Interviewer: An arginine on a loop of the target, an HTH crp-type domain-containing protein from Clostridium, sits between the heavy chain (HC) and light chain (LC) of an antibody Fv.

The target is: MKGIYVIEFSKDKKSVLLDAGWLNEHDINKSEAGFLNYIIPQQYPNSVLGGWMVLKLDNIMEYFNTSKATVSKWLKKLEKENILIHEDFRSPLWKINKDVIEVKKFYKD

The starting antibody is: VH: EVQLVESGGGLVQPGGSLRLSCAASGFTFPYLVTHWVRQAPGKGLEWVGWIVLKSQVSDYADSVKGRFTISADTSKNTAYLQMNSLRAEDTAVYYCARTDKNDAYWGQGTLVTVSS VL: DIQMTQSPSSLSASVGDRVTITCRASQDIIDDLAWYQQKPGKAPKLLIYSADNLGSGVPSRFSGSGSGTDFTLTISSLQPEDFATYYCQQNLGQPETFGQGTKVEIK

Predicted structure:
Amino acid sequence: MKGIYVIEFSKDKKSVLLDAGWLNEHDINKSEAGFLNYIIPQQYPNSVLGGWMVLKLDNIMEYFNTSKATVSKWLKKLEKENILIHEDFRSPLWKINKDVIEVKKFYKD
Amino acid sequence: EVQLVESGGGLVQPGGSLRLSCAASGFTFPYLVTHWVRQAPGKGLEWVGWIVLKSQVSDYADSVKGRFTISADTSKNTAYLQMNSLRAEDTAVYYCARTDKNDAYWGQGTLVTVSS
Amino acid sequence: DIQMTQSPSSLSASVGDRVTITCRASQDIIDDLAWYQQKPGKAPKLLIYSADNLGSGVPSRFSGSGSGTDFTLTISSLQPEDFATYYCQQNLGQPETFGQGTKVEIK
């Protein structure tokens, strides 16, 4: 079953809402869900790469105040669940698998 | 056929500059990421950095940060390594490399010698 | 930086021998470990990626194993063309780092 993500646009920021049932189905814990909330918006503005996101692990480590191994475990978990696609084993390029995740936009007044 | 060809190596004095090129040809898939790796004479391999060609995003080993710059001309499928403030310890054969679907492609290497 | 230590630094072996080379990472790299073969005057050649996956066109006598911090490259029956230097490489993240190499020589 596809996860449905809602990008909620408001006056000041956008939010990503995750389907809790889908998260449980994929055994995605709180930390991994937080990581998904970080990476989904990264894809949105980058049309020049055909949906590929450049993920620099140092930036992610700093944002979450965590280790390189932890970030890599998050990426591998999401790849195992077919949520993310890795371009190649040495590549910094990742993309969201649109066969598993549907991103919907919602505009608040 | 798939080829990576480095060029631009040579003899340069300490403090000098040199620009290497890595030209790719024969690829039937998108050229996305290129790595630079060097090997000092008689020594092991050392990663220098990478570039995502279309976005120009790059990253570097600490040993070369601030001195080396990787850039790309996507219209020519070519990556460049601009080396400034060269030191004797930068003497090495420089390879460019890329990976596609877990295959690895390496150029033949180009020798950079930093010596008075 | 993640340091990679190979063992042994060199070894002598005969054709037909089983050869084992180990690689230890200074921290957990999960399975982000590659093995390369390099002959004098040539660029490295990929043998193993992601700890245990054979690279394209690599003979089945090569195999990789391990996870976490300890990894092994095995050549089940050494052939004359296998006398070379072998490097492990971590690619968990930047900077990617290589082991110091293991030279396999004819006995």

What holds that arginine?

Designer: Numbering sequentially along each chain, target Arg90 hydrogen-bonds to HC His35 and forms a salt bridge with LC Glu96. All structures and binding outcomes here are computational estimates, and none has been measured. Each variant is compared with the parent, the best design so far.

Interviewer: What comes of HC His35 to Ala, HC Asp100 to Asn and LC Asp31 to Ala?

Designer: Predicted binding is greatly reduced, with no reliable pose. Removing the side chains that hold target Arg90 and Lys76 may outweigh any relief of repulsion between HC Asp100 and target Glu87.

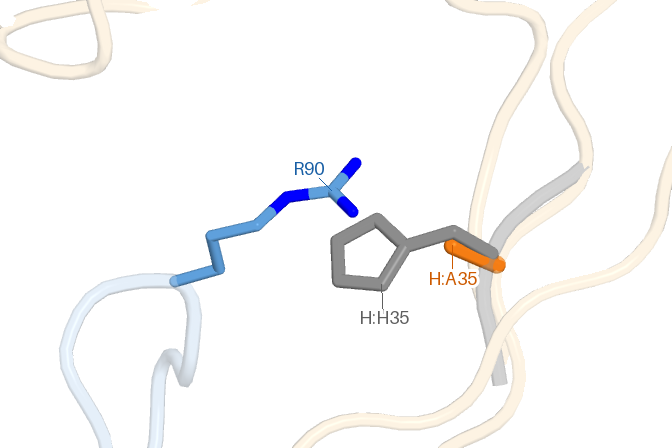
HC His35 to Ala near target Arg90, laid onto the parent's pose, with the old side chain gray, the new orange and target residues blue. In every panel, a dashed line is a polar contact in that particular model; the text follows the consensus of the predictions, so the two can differ.

Interviewer: And HC Val52 to Ile, HC Thr99 to Ile and LC Asp32 to Glu?

Designer: This variant is predicted to bind far more weakly, and its placement is uncertain. The original residues meet target Val54 and Leu93, Asp88 and Phe89, and Lys76, respectively. Every replacement is larger, so crowding is plausible.

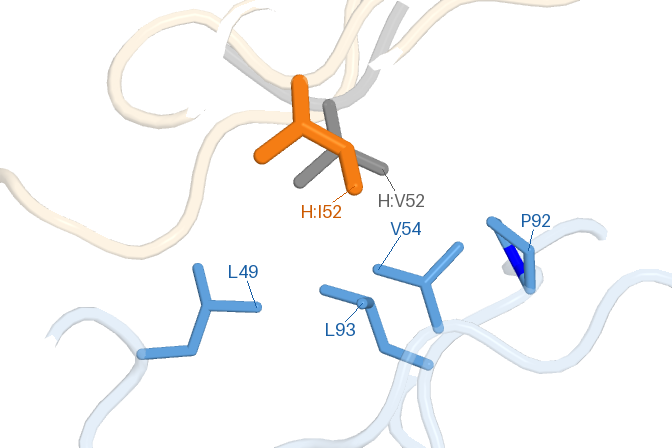
HC Val52 to Ile, laid onto the parent's pose, with target Leu49, Val54, Pro92 and Leu93.

Interviewer: What about HC Val52 to Met alone?

Designer: Predicted binding drops steeply, leaving no dependable pose. Methionine is also hydrophobic, so the patch at target Val54 and Leu93 seems to need valine's compact shape.

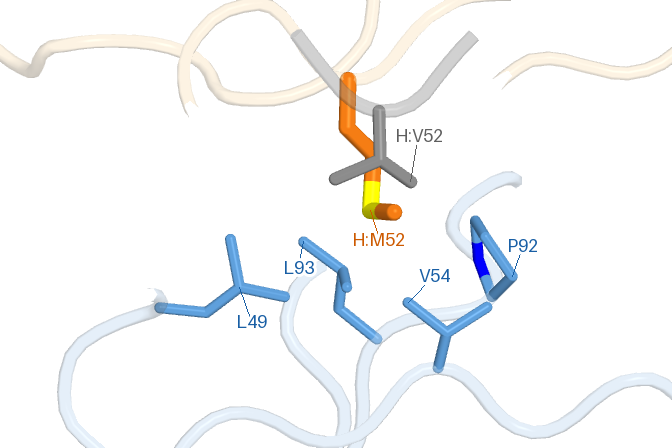
HC Val52 to Met, with target Leu49, Val54, Pro92 and Leu93.

Interviewer: HC His35 to Asp, HC Val57 to Leu and LC Gln94 to Glu?

Designer: Much weaker binding is predicted, without a credible pose. The parent's residues contact target Arg90, Val54 and, through the backbone, Lys68. Acids near basic residues look attractive, but charge cannot guarantee fit, and the edits' effects are inseparable.

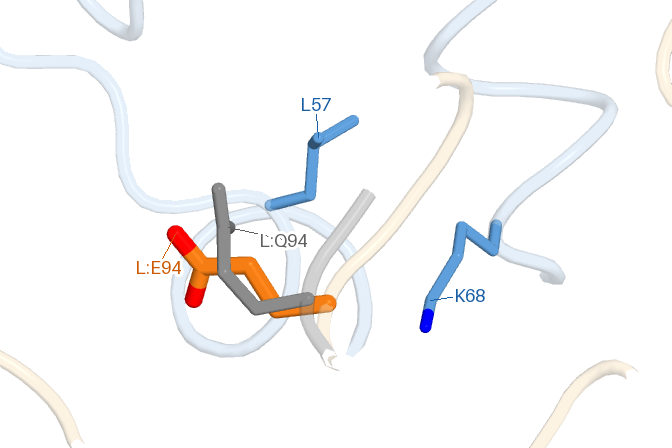
LC Gln94 to Glu, laid onto the parent's pose, with target Leu57 and Lys68.

Interviewer: How does LC Leu92 to Met fare?

Designer: It is predicted to bind more tightly and becomes the parent. This CDR-L3 position keeps its packing against target Lys68 and Ser72 and adds Ala69, perhaps because flexible methionine follows the helix better. Elsewhere, HC Tyr31 gains contact with target Trp52, while HC Asn102 loses a backbone hydrogen bond to target Asp88.

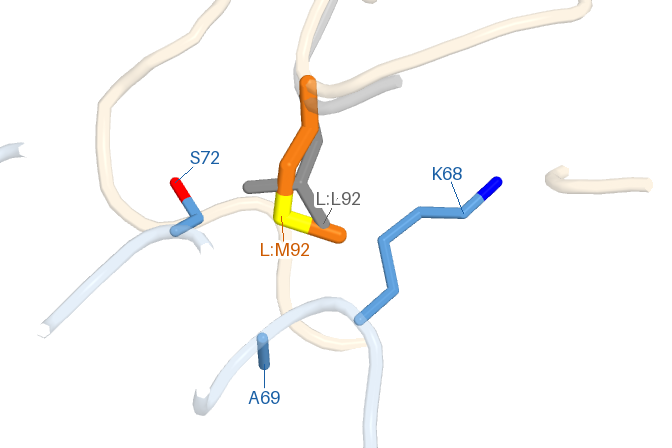
LC Leu92 to Met, with target Lys68, Ala69 and Ser72.

Interviewer: Next door, LC Gly93 to Asp?

Designer: Predicted binding is sharply reduced. Glycine only grazes target Leu57 and Lys68. Aspartate packs against both and forms a salt bridge with Lys68, but approaches the like-charged target Asp58. Contacts with target Val54, Lys56 and Lys73 are lost elsewhere, suggesting that the added side chain shifts the fit.

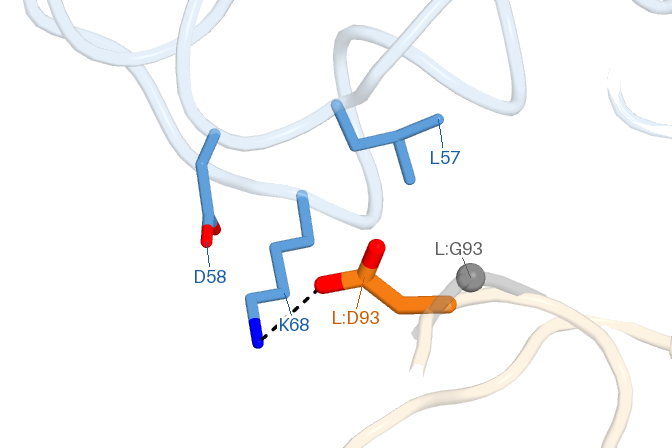
LC Gly93 to Asp, with target Leu57, Asp58 and Lys68.

Interviewer: What does HC Ser58 to Asp do?

Designer: The variant is predicted to bind more weakly. The backbone hydrogen bond to target Lys56 persists, so the contacts leave this unexplained.

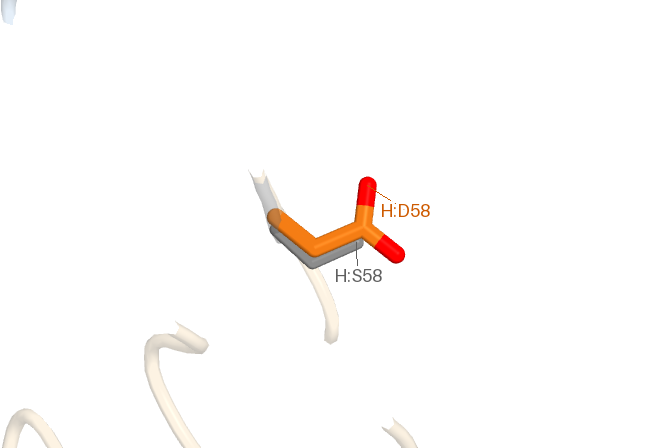
HC Ser58 to Asp, with no target residue close enough to draw.

Interviewer: And HC Asp59 to Asn?

Designer: Predicted binding is reduced. Aspartate brushes target Lys56, whereas asparagine makes no lasting contact, so the negative charge may help. LC Asn91 also loses its packing on target Phe89.

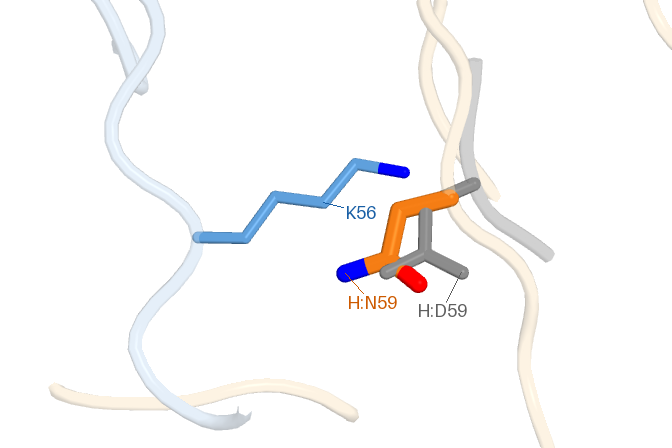
HC Asp59 to Asn, with target Lys56.

Interviewer: LC Asp31 to Ser?

Designer: Weaker binding is predicted. The salt bridge to target Lys76 disappears, and short, neutral serine offers no replacement. New backbone hydrogen bonds from CDR-H3 to target Asp88 apparently cannot compensate.

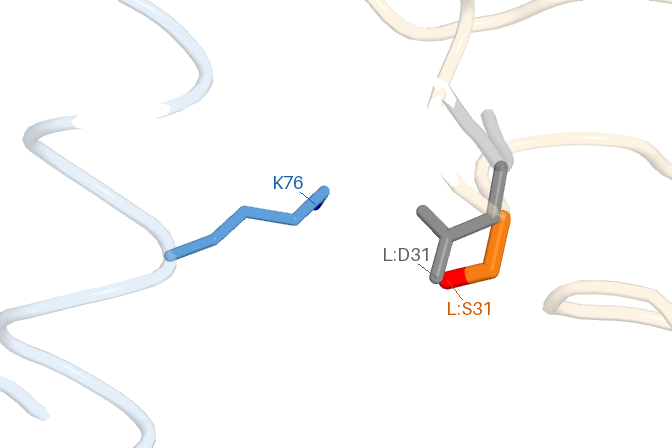
LC Asp31 to Ser, with target Lys76.

Interviewer: What happens with LC Gly93 to Tyr?

Designer: It is predicted to bind much more weakly, with no trustworthy pose. Taken with the aspartate result, this suggests that the spot beside target Leu57 and Lys68 needs glycine's smallness or backbone freedom.

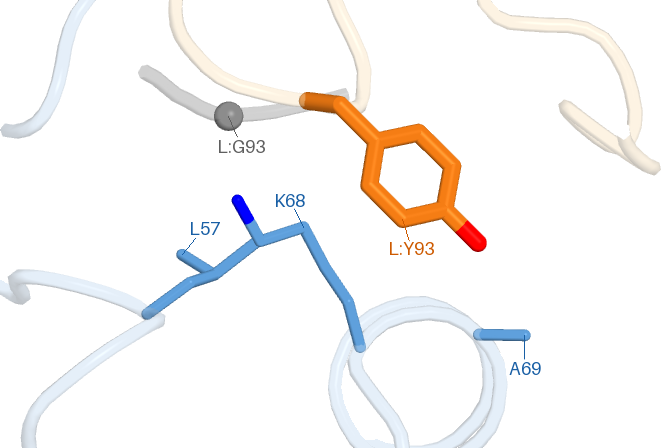
LC Gly93 to Tyr, with target Leu57, Lys68 and Ala69.

Interviewer: Take HC Leu32 to Arg, HC Asp100 to Thr and LC Asp32 to Asn.

Designer: Predicted binding is improved, and the new parent carries all three alongside LC Met92. Where leucine only skims target Glu87, arginine forms a salt bridge with it and packs against target Trp52 and Leu93. HC Thr100 lightly touches target Asp88 and Phe89, where aspartate had no steady contact. LC Asn32 keeps a hydrogen bond to target Ser72 and trades the salt bridge with target Lys76 for a hydrogen bond. A less negative heavy chain plausibly suits the acidic loop, though no edit can be credited alone.

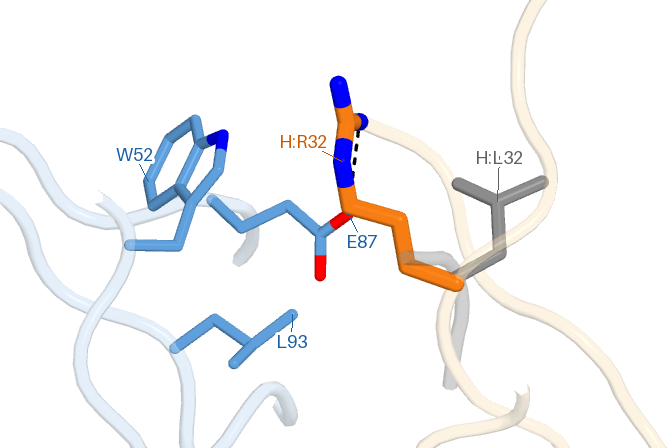
HC Leu32 to Arg, with target Trp52, Glu87 and Leu93.

Interviewer: HC Asp59 to Tyr, HC Lys101 to Gln and LC Asn91 to Ile?

Designer: Together they reduce predicted binding. Tyrosine retains contact with target Lys56 and adds a hydrogen bond to Asp58, while isoleucine packs on target Phe89 as well as Arg90. Glutamine, however, loses lysine's hydrogen bond to the target His86 backbone, and its positive charge near the acidic loop. Those losses may outweigh the gains.

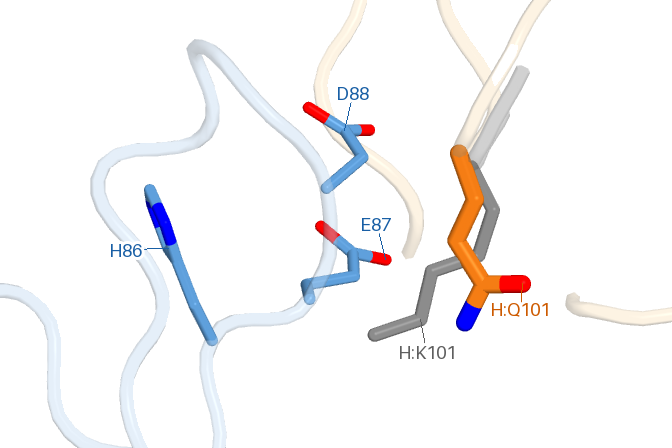
HC Lys101 to Gln, with target His86, Glu87 and Asp88.

Interviewer: What about LC Glu96 to Asp?

Designer: Predicted binding is greatly reduced, and no convincing pose emerges. The charge is the same, but aspartate is one carbon shorter, probably too short to preserve the salt bridge with target Arg90.

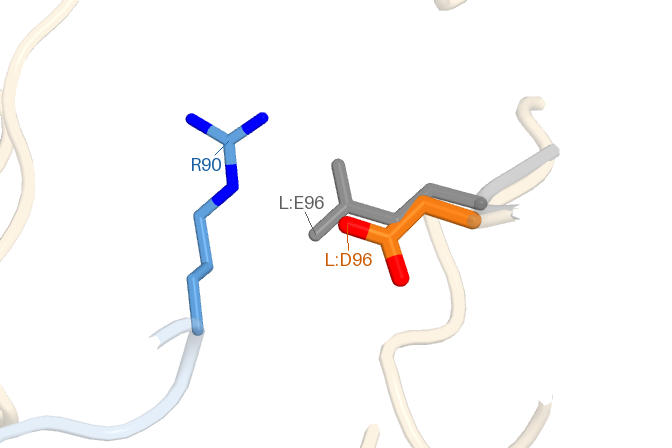
LC Glu96 to Asp, laid onto the parent's pose, with target Arg90.

Interviewer: HC Thr99 to Ser?

Designer: Predicted binding is essentially unchanged, so the parent stays. Serine still lies against target Asp88 and Phe89 and adds Arg90, while HC Val52 loses contact with target Val54. Threonine's methyl group seems dispensable.

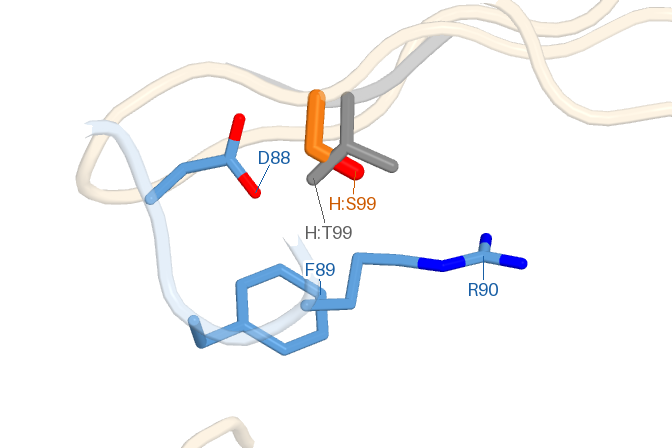
HC Thr99 to Ser, with target Asp88, Phe89 and Arg90.

Interviewer: And HC Val52 to Asn, HC Ser55 to Thr and LC Gln94 to Ser?

Designer: Far weaker binding is predicted, with the pose unresolved. Polar asparagine seems ill suited to target Leu49, Val54 and Leu93, which valine covers. The other edits, at contacts with target Leu49 and Lys68, could also contribute.

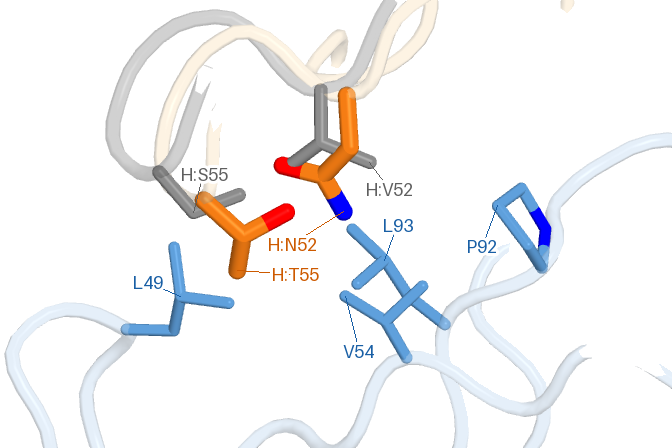
HC Val52 to Asn and HC Ser55 to Thr, laid onto the parent's pose, with target Leu49, Val54, Pro92 and Leu93.

Interviewer: In CDR-L1, LC Asp28 to Asn, LC Ile30 to Val and LC Asn32 to Asp?

Designer: This combination is predicted to bind more weakly. LC Asp32 regains its salt bridge with target Lys76, but LC Asn28 loses the one with target Lys73, and the smaller valine no longer reaches target Ser72. The helix seems to reward broad coverage.

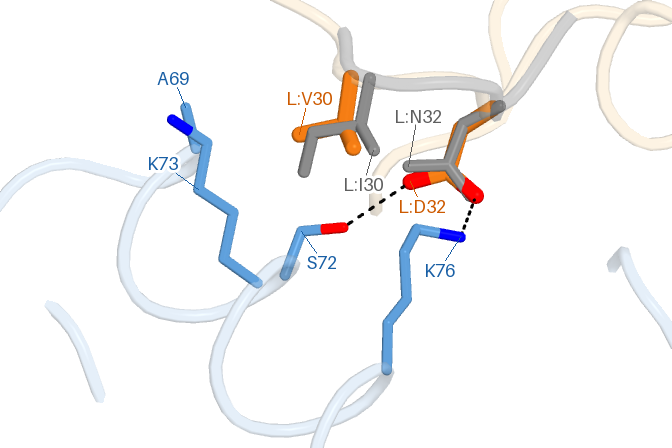
LC Ile30 to Val and LC Asn32 to Asp, with target Ala69, Ser72, Lys73 and Lys76.

Interviewer: HC Asp59 to Trp, HC Thr99 to Tyr and LC Asn32 to Tyr?

Designer: Predicted binding falls a long way. Tryptophan loses touch with target Lys56, and HC Tyr99 exchanges target Asp88 for Arg90 while keeping Phe89. LC Tyr32 hydrogen-bonds to the target Ser72 backbone but only packs against Lys76. Several neighboring contacts rearrange, suggesting that the rings are collectively too bulky.

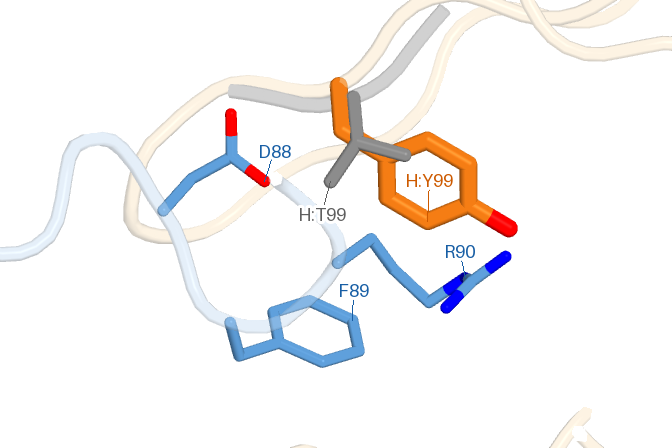
HC Thr99 to Tyr, with target Asp88, Phe89 and Arg90.

Interviewer: Which design is best overall?

Designer: The one combining LC Met92, HC Arg32, HC Thr100 and LC Asn32. It is predicted to bind far more tightly than the start, with moderate confidence in the modelled interface.

Its sequence is: VH: EVQLVESGGGLVQPGGSLRLSCAASGFTFPYRVTHWVRQAPGKGLEWVGWIVLKSQVSDYADSVKGRFTISADTSKNTAYLQMNSLRAEDTAVYYCARTTKNDAYWGQGTLVTVSS VL: DIQMTQSPSSLSASVGDRVTITCRASQDIIDNLAWYQQKPGKAPKLLIYSADNLGSGVPSRFSGSGSGTDFTLTISSLQPEDFATYYCQQNMGQPETFGQGTKVEIK

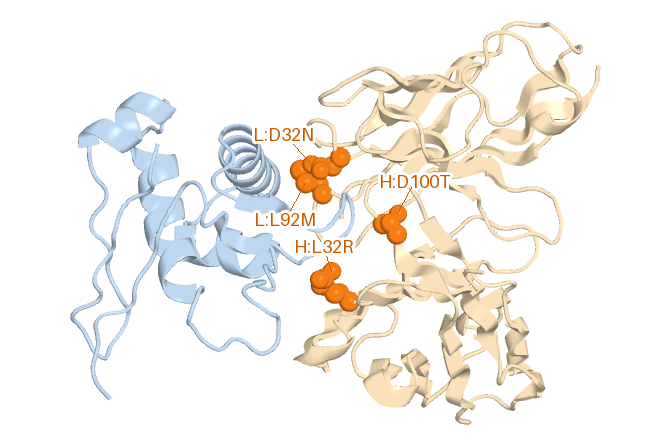
The final complex, with the target pale blue, the binder pale orange and side chains that differ from the start as orange spheres.

Interviewer: So what does this target want from a binder?

Designer: The predictions favor a long acid, LC Glu96, at target Arg90, with HC His35 alongside. Around target Glu87 and Asp88, they lean toward basic HC Arg32 and Lys101 and neutral HC Thr100, though these edits appear only in combinations. Target Phe89 rests against LC Leu46, LC Tyr49 and a small residue at HC position 99.

The target's hydrophobic patch of Leu49, Val54, Pro92 and Leu93 suits compact HC Val52, flanked by HC Val33 and Trp50, while target Lys56 favors HC Ser58 and Asp59. Along the target helix, the predictions favor LC Asp28 and Asp31 facing Lys73 and Lys76, with LC Ile30 and Met92 supplying packing.

They disfavor enlarging HC Val52 or LC Gly93, shortening LC Glu96, neutralizing LC Asp31 or HC Asp59, and adding a salt bridge at the expense of the surrounding fit.